# Fitting a minibinder to the helical face of an ABM domain

The surface this binder covers is made mostly of two helical stretches and a loop. It is rich in alanine, which leaves backbone groups within reach, and has aromatic and acidic side chains nearby. It belongs to an ABM domain-containing protein from Pseudoalteromonas, and a 90-residue minibinder meets it with its second, third and fourth helices.

Target sequence: MTISHNNVNFIAHITPKPEHYQDCINAIQEILPATHAEAGCLRFELYENENRTQLTLVERFIDQAAFDFHHQQAYTKQVFTLYQGWLAKAVDIIAIKPL

Starting binder: SAFERFDRNVVREIRKEFKGDPSQERYLRVARKWAAIFHWFGFGKEPFKDRKSAVKEVERVRELLEGMSDEVRARINRAIFEAYEEFLAQ

Backbone model:
Amino acid sequence: MTISHNNVNFIAHITPKPEHYQDCINAIQEILPATHAEAGCLRFELYENENRTQLTLVERFIDQAAFDFHHQQAYTKQVFTLYQGWLAKAVDIIAIKPL
Amino acid sequence: SAFERFDRNVVREIRKEFKGDPSQERYLRVARKWAAIFHWFGFGKEPFKDRKSAVKEVERVRELLEGMSDEVRARINRAIFEAYEEFLAQ
Repeated sequence: MTISHNNVNFIAHITPKPEHYQDCINAIQEILPATHAEAGCLRFELYENENRTQLTLVERFIDQAAFDFHHQQAYTKQVFTLYQGWLAKAVDIIAIKPL
Repeated sequence: SAFERFDRNVVREIRKEFKGDPSQERYLRVARKWAAIFHWFGFGKEPFKDRKSAVKEVERVRELLEGMSDEVRARINRAIFEAYEEFLAQ
């Protein structure tokens, strides 16, 4: 496997309202299969913190076009629509690079 | 059907992207499987009868992709993106 210098990596912190914490988990878990099947998706993993107040997605895509493709999918857009009523604050998306 | 139109676009774009490549049929198989998964999760229930069947197909696609280089995966993704853009314009 050749290491690609075009890979894009992100951390997304998702802070649901307490009453919608599980709803956000369910919505994200629903799209994991389709996302993992994308040819351009190298990593898409959901985590929670110990006190269950914040979810974290760790994401890696083959390039920017693959990242854009993922976000244009109907299943992805549906999650962002649901977020509008479920999040305590806007998703915090942080670009990161491997060392 | 809408799925058949999307599938035809995927076939066309993959064959264009990988013209002359001896592995073209492998790449086409992955892309067509993805098209089916995408359609089921995004637009409707075809061609799978239930979620379990669709998830099983995801597992097969992931296995096939693991055997491919980052370059090949990026090219497959671009071809699928072109097929998708054409489908939406229709």

All structures and binding changes here are computed predictions, not measurements. Each mutant is compared with its parent, the best design up to that point.

## Helices 3 and 4 across the target's face

The first mutant combines Arg62His and Glu85Ile, and its predicted affinity is severely compromised. In the parent, binder Arg62 rests against target His36, while binder Glu85 has no lasting partner. The mutant cannot be placed reliably on the target, and the loss cannot be assigned to either substitution alone. Both are dropped.

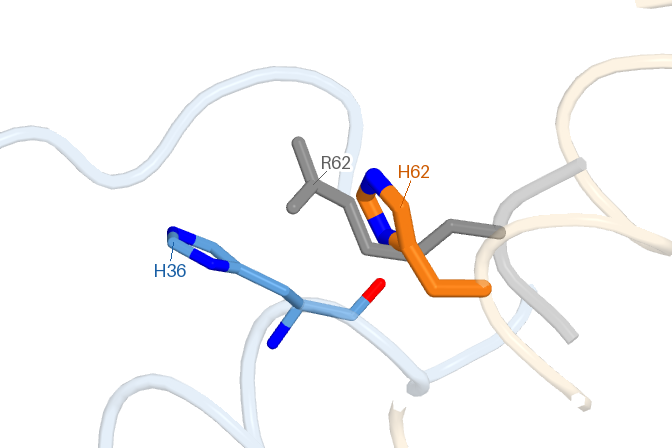
Arg62His beside target His36, with the old side chain in gray, the new one in orange and the target in blue. Dashes in these pictures mark polar contacts in a single prediction; the text follows the consensus of the predictions, so the two can differ.

For Tyr84Ala, the affinity prediction shows no real departure from the parent. The binder's tyrosine only grazes target Gln72 and Gln73, and the alanine only brushes target Phe69. Elsewhere, binder Arg62 gains a hydrogen bond to the backbone of target His36, and binder Asp70 leaves target Ile62. The ring seems to contribute little here, but with nothing gained, Tyr84 stays.

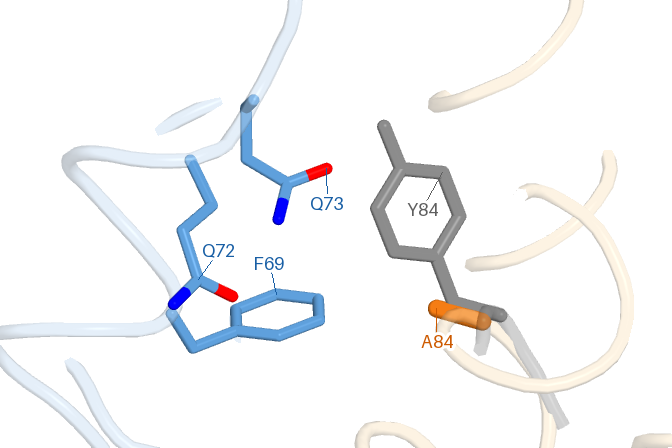
Tyr84Ala with target Phe69, Gln72 and Gln73.

With Leu65Gly and Arg73Lys in place, the binder is predicted to fall far short of the parent. Binder Leu65 normally covers target Ala39, and binder Arg73 hydrogen-bonds to the backbone of target Ala39 and Cys41. No dependable binding mode remains. Glycine removes packing and can loosen a helix, while lysine keeps the charge but lacks arginine's broad fan of donors. Either could be responsible, and neither is kept.

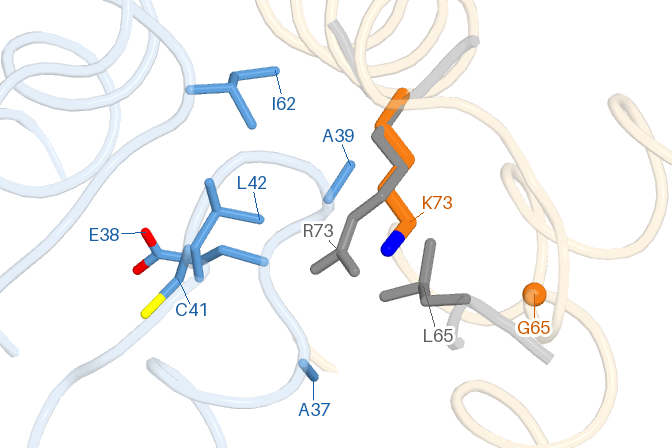
Leu65Gly and Arg73Lys around target Ala37, Glu38, Ala39, Cys41, Leu42 and Ile62.

Arg51Leu, in helix 3, strongly disfavors modelled binding. The binder's arginine forms a salt bridge with target Glu30 and also hydrogen-bonds to its backbone. Leucine can do neither, which probably explains why this mutant finds no settled position. Arg51 is retained.

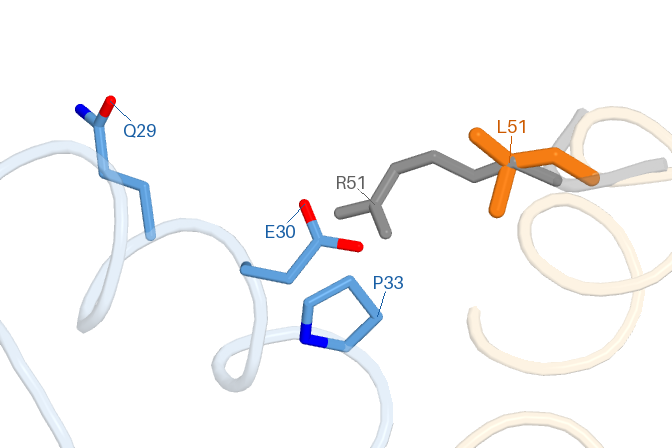
Arg51Leu, overlaid on the parent's pose, near target Gln29, Glu30 and Pro33.

Introduced into the binder, Arg62Asp gives a much lower predicted affinity. The long arginine lies along target His36, whereas the aspartate mutant yields no trustworthy complex. Aspartate may be too short to reach the histidine, and its negative charge may sit poorly against an already acidic face. The parent stands.

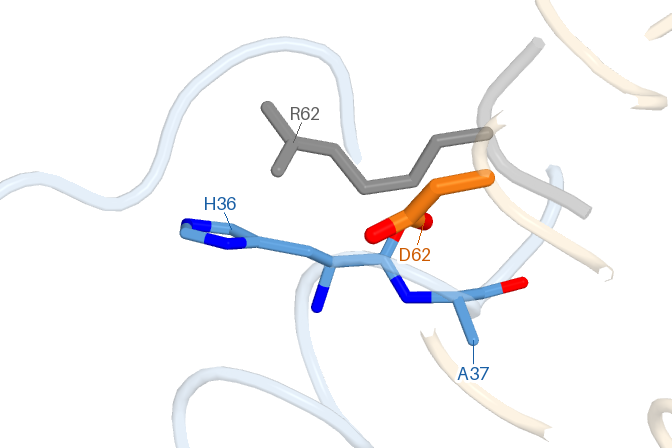
Arg62Asp next to target His36 and Ala37.

The computed result for Asn77Gln is a steep decline from the parent. Binder Asn77 nestles against target Gly40 and Ala66, and with glutamine the docking becomes uncertain. Both side chains end in an amide, so length is the likely problem: an extra methylene may not fit where the chains approach so closely. Asn77 stays.

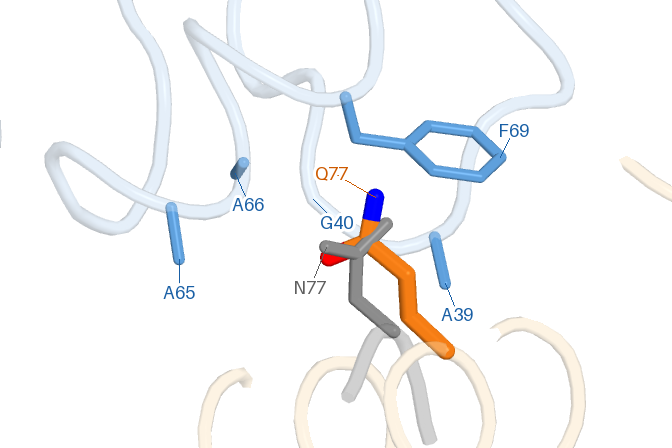
Asn77Gln among target Ala39, Gly40, Ala65, Ala66 and Phe69.

## Around target Phe69 and Tyr75

Carrying Gly42Asn and Phe81Lys, the binder outperforms the parent in predicted binding. Binder Gly42 has no regular contact, but the asparagine hydrogen-bonds to target Gln73 and to the backbone of target Ala74 and Tyr75, and lies against both of those residues. Binder Phe81 touches target Phe69 and Gln72, and the lysine keeps only Phe69.

Other contacts adjust too: binder Phe41, for example, reaches target Tyr75, while binder Val61 leaves target Ala37. The asparagine's hydrogen bonds are a plausible source of the gain, though this mutant does not separate the two substitutions. Both pass into the new parent.

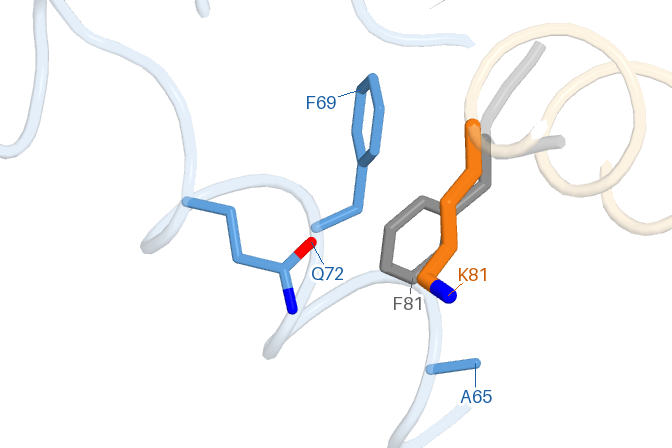
Phe81Lys with target Ala65, Phe69 and Gln72.

Ile80Lys, in helix 4, is predicted to disfavor binding. The binder's isoleucine sits against target Phe69, while the lysine lies against target Ala39 instead. A branched hydrocarbon probably covers the aromatic ring better than a flexible, charged chain can, and Ile80 is kept.

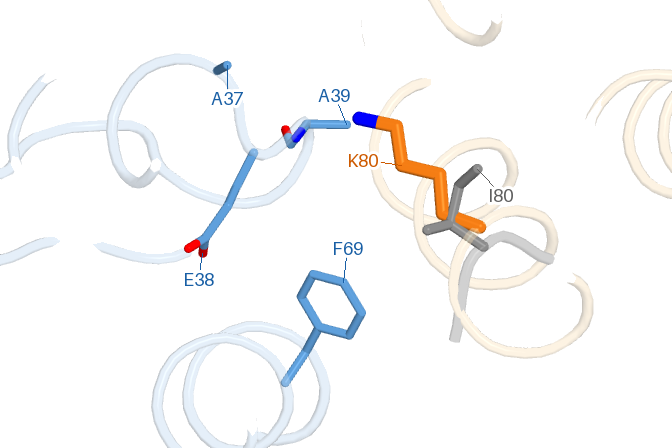
Ile80Lys near target Ala37, Glu38, Ala39 and Phe69.

## The target's Pro33 helix and N-terminus

Together, Arg51Gln and Glu71Trp give a reduced predicted affinity. Binder Gln51 holds no stable contact, so the salt bridge and hydrogen bond to target Glu30 disappear. Binder position 71, previously free of the target, now sets a tryptophan against target Met1, and nearby helix 4 contacts reshuffle. Losing the grip on Glu30 is a reasonable explanation, in line with Arg51Leu, but the tryptophan may also matter. Neither is carried forward.

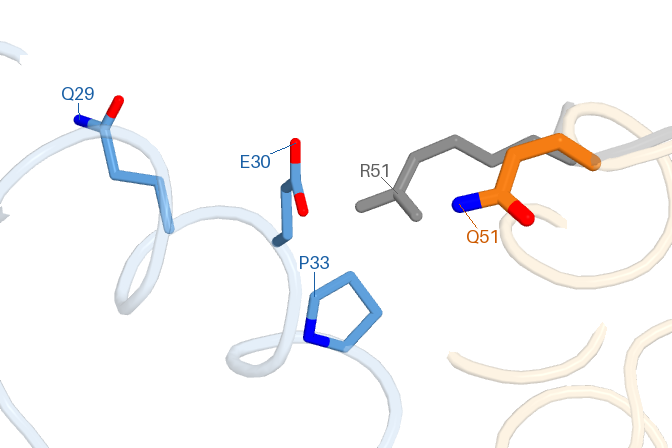
Arg51Gln facing target Gln29, Glu30 and Pro33.

For Val58Ala, the affinity prediction is an improvement over the parent. The binder's valine touches target Pro33 and Ala37, and alanine reaches only Pro33. Its neighbors gain, however: binder Val61 and Leu65 both meet target Ala37, and binder Arg62 hydrogen-bonds to target His36. Although some packing is lost on the other helices, the smaller side chain appears to let helix 3 seat more closely. This mutant becomes the parent.

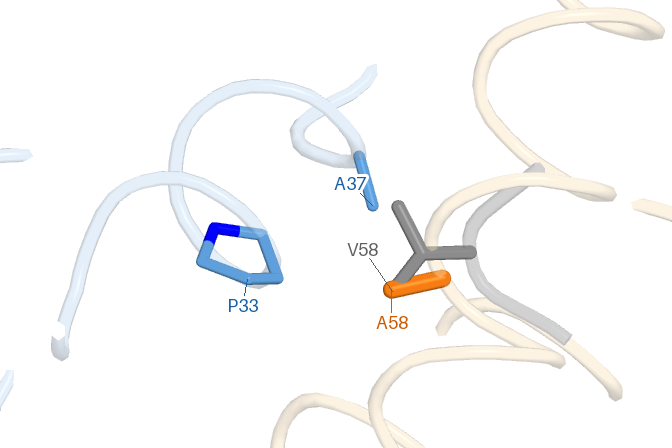
Val58Ala with target Pro33 and Ala37.

With Asp70Phe in place, the binder roughly matches the parent in computed binding. The aspartate touches target Ile62, while the phenylalanine spreads over target Ile3, Ser4, Leu42 and Arg60. The contacts do not explain why this wider footprint brings no benefit. Asp70 remains.

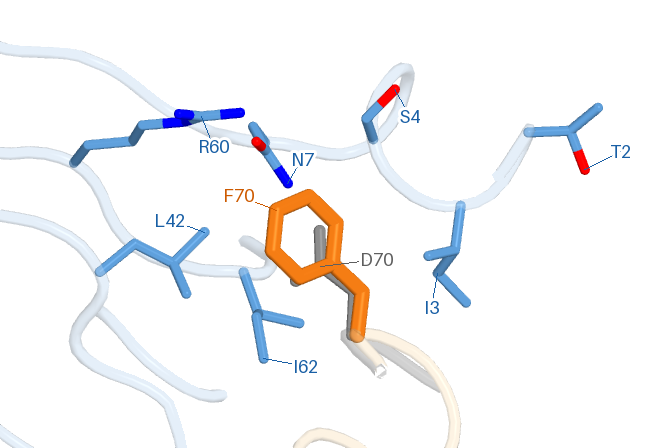
Asp70Phe among target residues including Ile3, Ser4, Leu42, Arg60 and Ile62.

## Helix 2 and the target's Ala39 loop

Phe41Val, in helix 2, weighs heavily against predicted binding. The binder's phenylalanine spans target Ala34 and Tyr75, linking the two helical stretches, and the valine mutant has no well-defined placement. Valine is hydrophobic too, but probably too short to bridge that gap, and it is less at home in a helix. Phe41 stays.

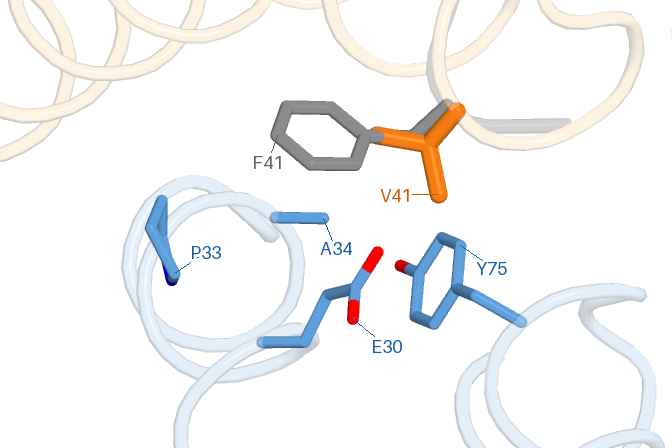
Phe41Val near target Glu30, Pro33, Ala34 and Tyr75.

Introducing Asn42Ile sharply lowers the expected affinity. The asparagine's hydrogen bonds to target Gln73 and the backbone of target Ala74 vanish, and the binder shifts, bringing the isoleucine against target Phe69. Binder Phe41 also loses target Tyr75. This suggests that the polar contacts of Asn42 help hold helix 2 in register, and the asparagine is kept.

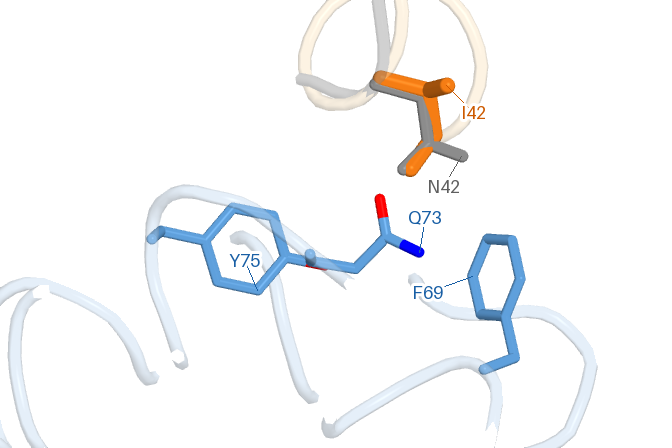
Asn42Ile, with the parent overlaid on the mutant's pose, near target Phe69, Gln73 and Tyr75.

The prediction for Arg73Tyr is a large drop in affinity from the parent. Binder Arg73 hydrogen-bonds to the backbone of target Ala39 and Cys41 and leans on target Ala39 and Leu42. With tyrosine, no convincing complex emerges. A rigid ring with a single hydroxyl is presumably a poor stand-in for a flexible chain that donates to several backbone carbonyls. Arg73 is retained.

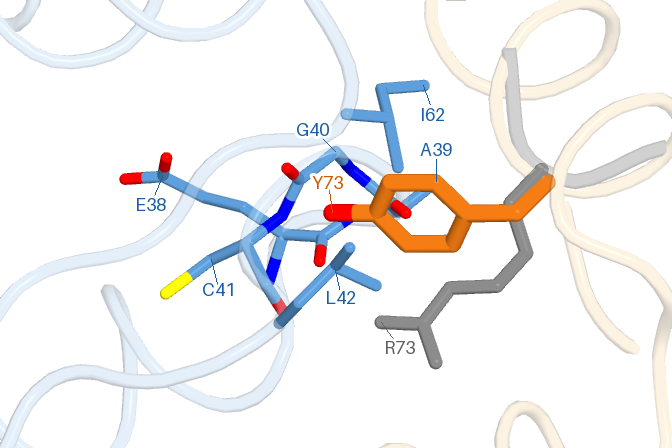
Arg73Tyr, overlaid on the parent's pose, beside target Glu38 through Leu42 and Ile62.

With Trp34Glu, the binder far outperforms the parent in modelled binding. The tryptophan lies against target Ala37 and Phe69 and hydrogen-bonds to the Ala37 backbone. The glutamate instead touches target Ala39 and hydrogen-bonds to its backbone. Meanwhile, binder Ile37 gains contact with target Ala34 and Ala37, and binder Asn77 with target Ala39.

A carboxylate can accept a hydrogen bond from a backbone amide, and removing the bulky indole may let its neighbors close in. That local fit seems to outweigh any cost of adding negative charge near an acidic surface. Glu34 joins the parent.

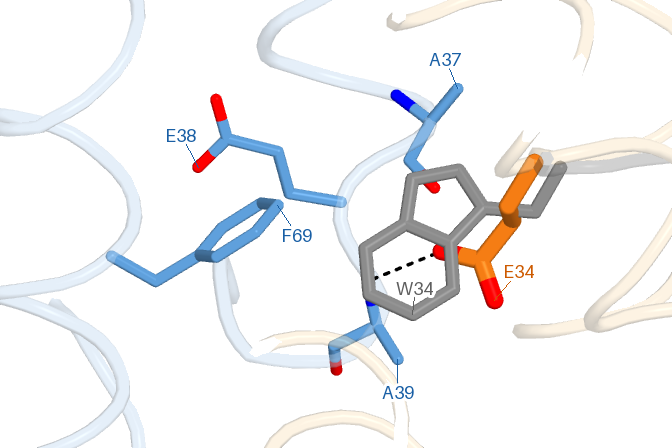
Trp34Glu with target Ala37, Glu38, Ala39 and Phe69.

One helical turn along, Phe38Glu strongly disfavors predicted binding. The binder's ring sits among target Ala37, Glu38, Phe69 and Tyr75, and the mutant cannot be docked with any certainty. Glutamate here probably strips away central packing while burying a charge close to the target's own Glu38. Phe38 stays.

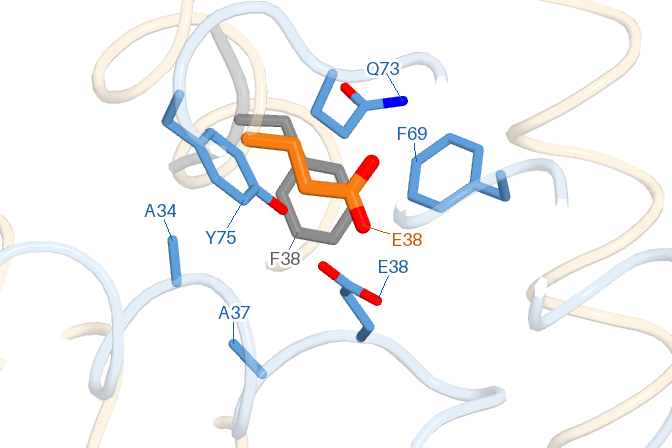
Phe38Glu, overlaid on the parent's pose, among target Ala34, Ala37, Glu38, Phe69, Gln73 and Tyr75.

## Beside target His36

Introduced alone, Arg62His leaves predicted affinity about the same. The binder's histidine still rests against target His36, though the arginine's hydrogen bond is gone, so packing may be enough here. The earlier collapse of Arg62His with Glu85Ile could reflect the second substitution or the different parent. With no gain, Arg62 is kept.

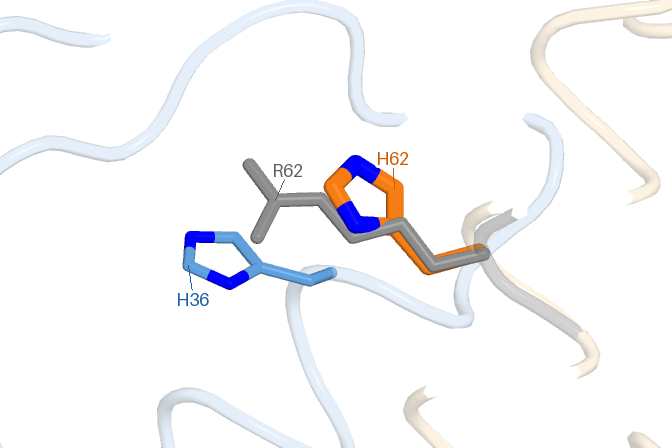
Arg62His next to target His36.

## The whole interface

The best design overall carries Trp34Glu, Gly42Asn, Val58Ala and Phe81Lys. It is predicted to bind far better than the starting binder, and its interface is modelled with confidence.

Final binder: SAFERFDRNVVREIRKEFKGDPSQERYLRVARKEAAIFHWFNFGKEPFKDRKSAVKEAERVRELLEGMSDEVRARINRAIKEAYEEFLAQ

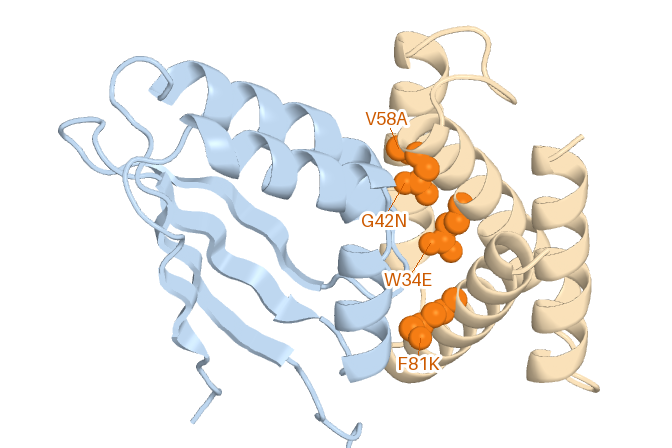
The final complex, with the target in pale blue, the binder in pale orange and the side chains that differ from the start as orange spheres.

The predictions favor a binder with aromatic rings at positions 38 and 41, bridging the target's alanine-rich helix and its aromatic patch, and a hydrophobic side chain at 80 against target Phe69. Around that core they favor well-placed polar groups: binder Arg51 for target Glu30, binder Arg73 and Glu34 for the backbone of the target's Ala39 loop, and binder Asn42 for target Gln73 and the backbone just beyond it.

Where the chains run close, compact binder residues fare better in the predictions, with alanine preferred to valine at 58 and asparagine to glutamine at 77. Positions 70 and 84 tolerate the changes tried, and 62 accepts histidine in the final design. The changes to avoid, on this computed evidence, are an acid at 38 or 62, lysine at 80, a short branched side chain at 41, a bulky ring at 34, and replacements that remove the hydrogen bonds at 42, 51 or 73.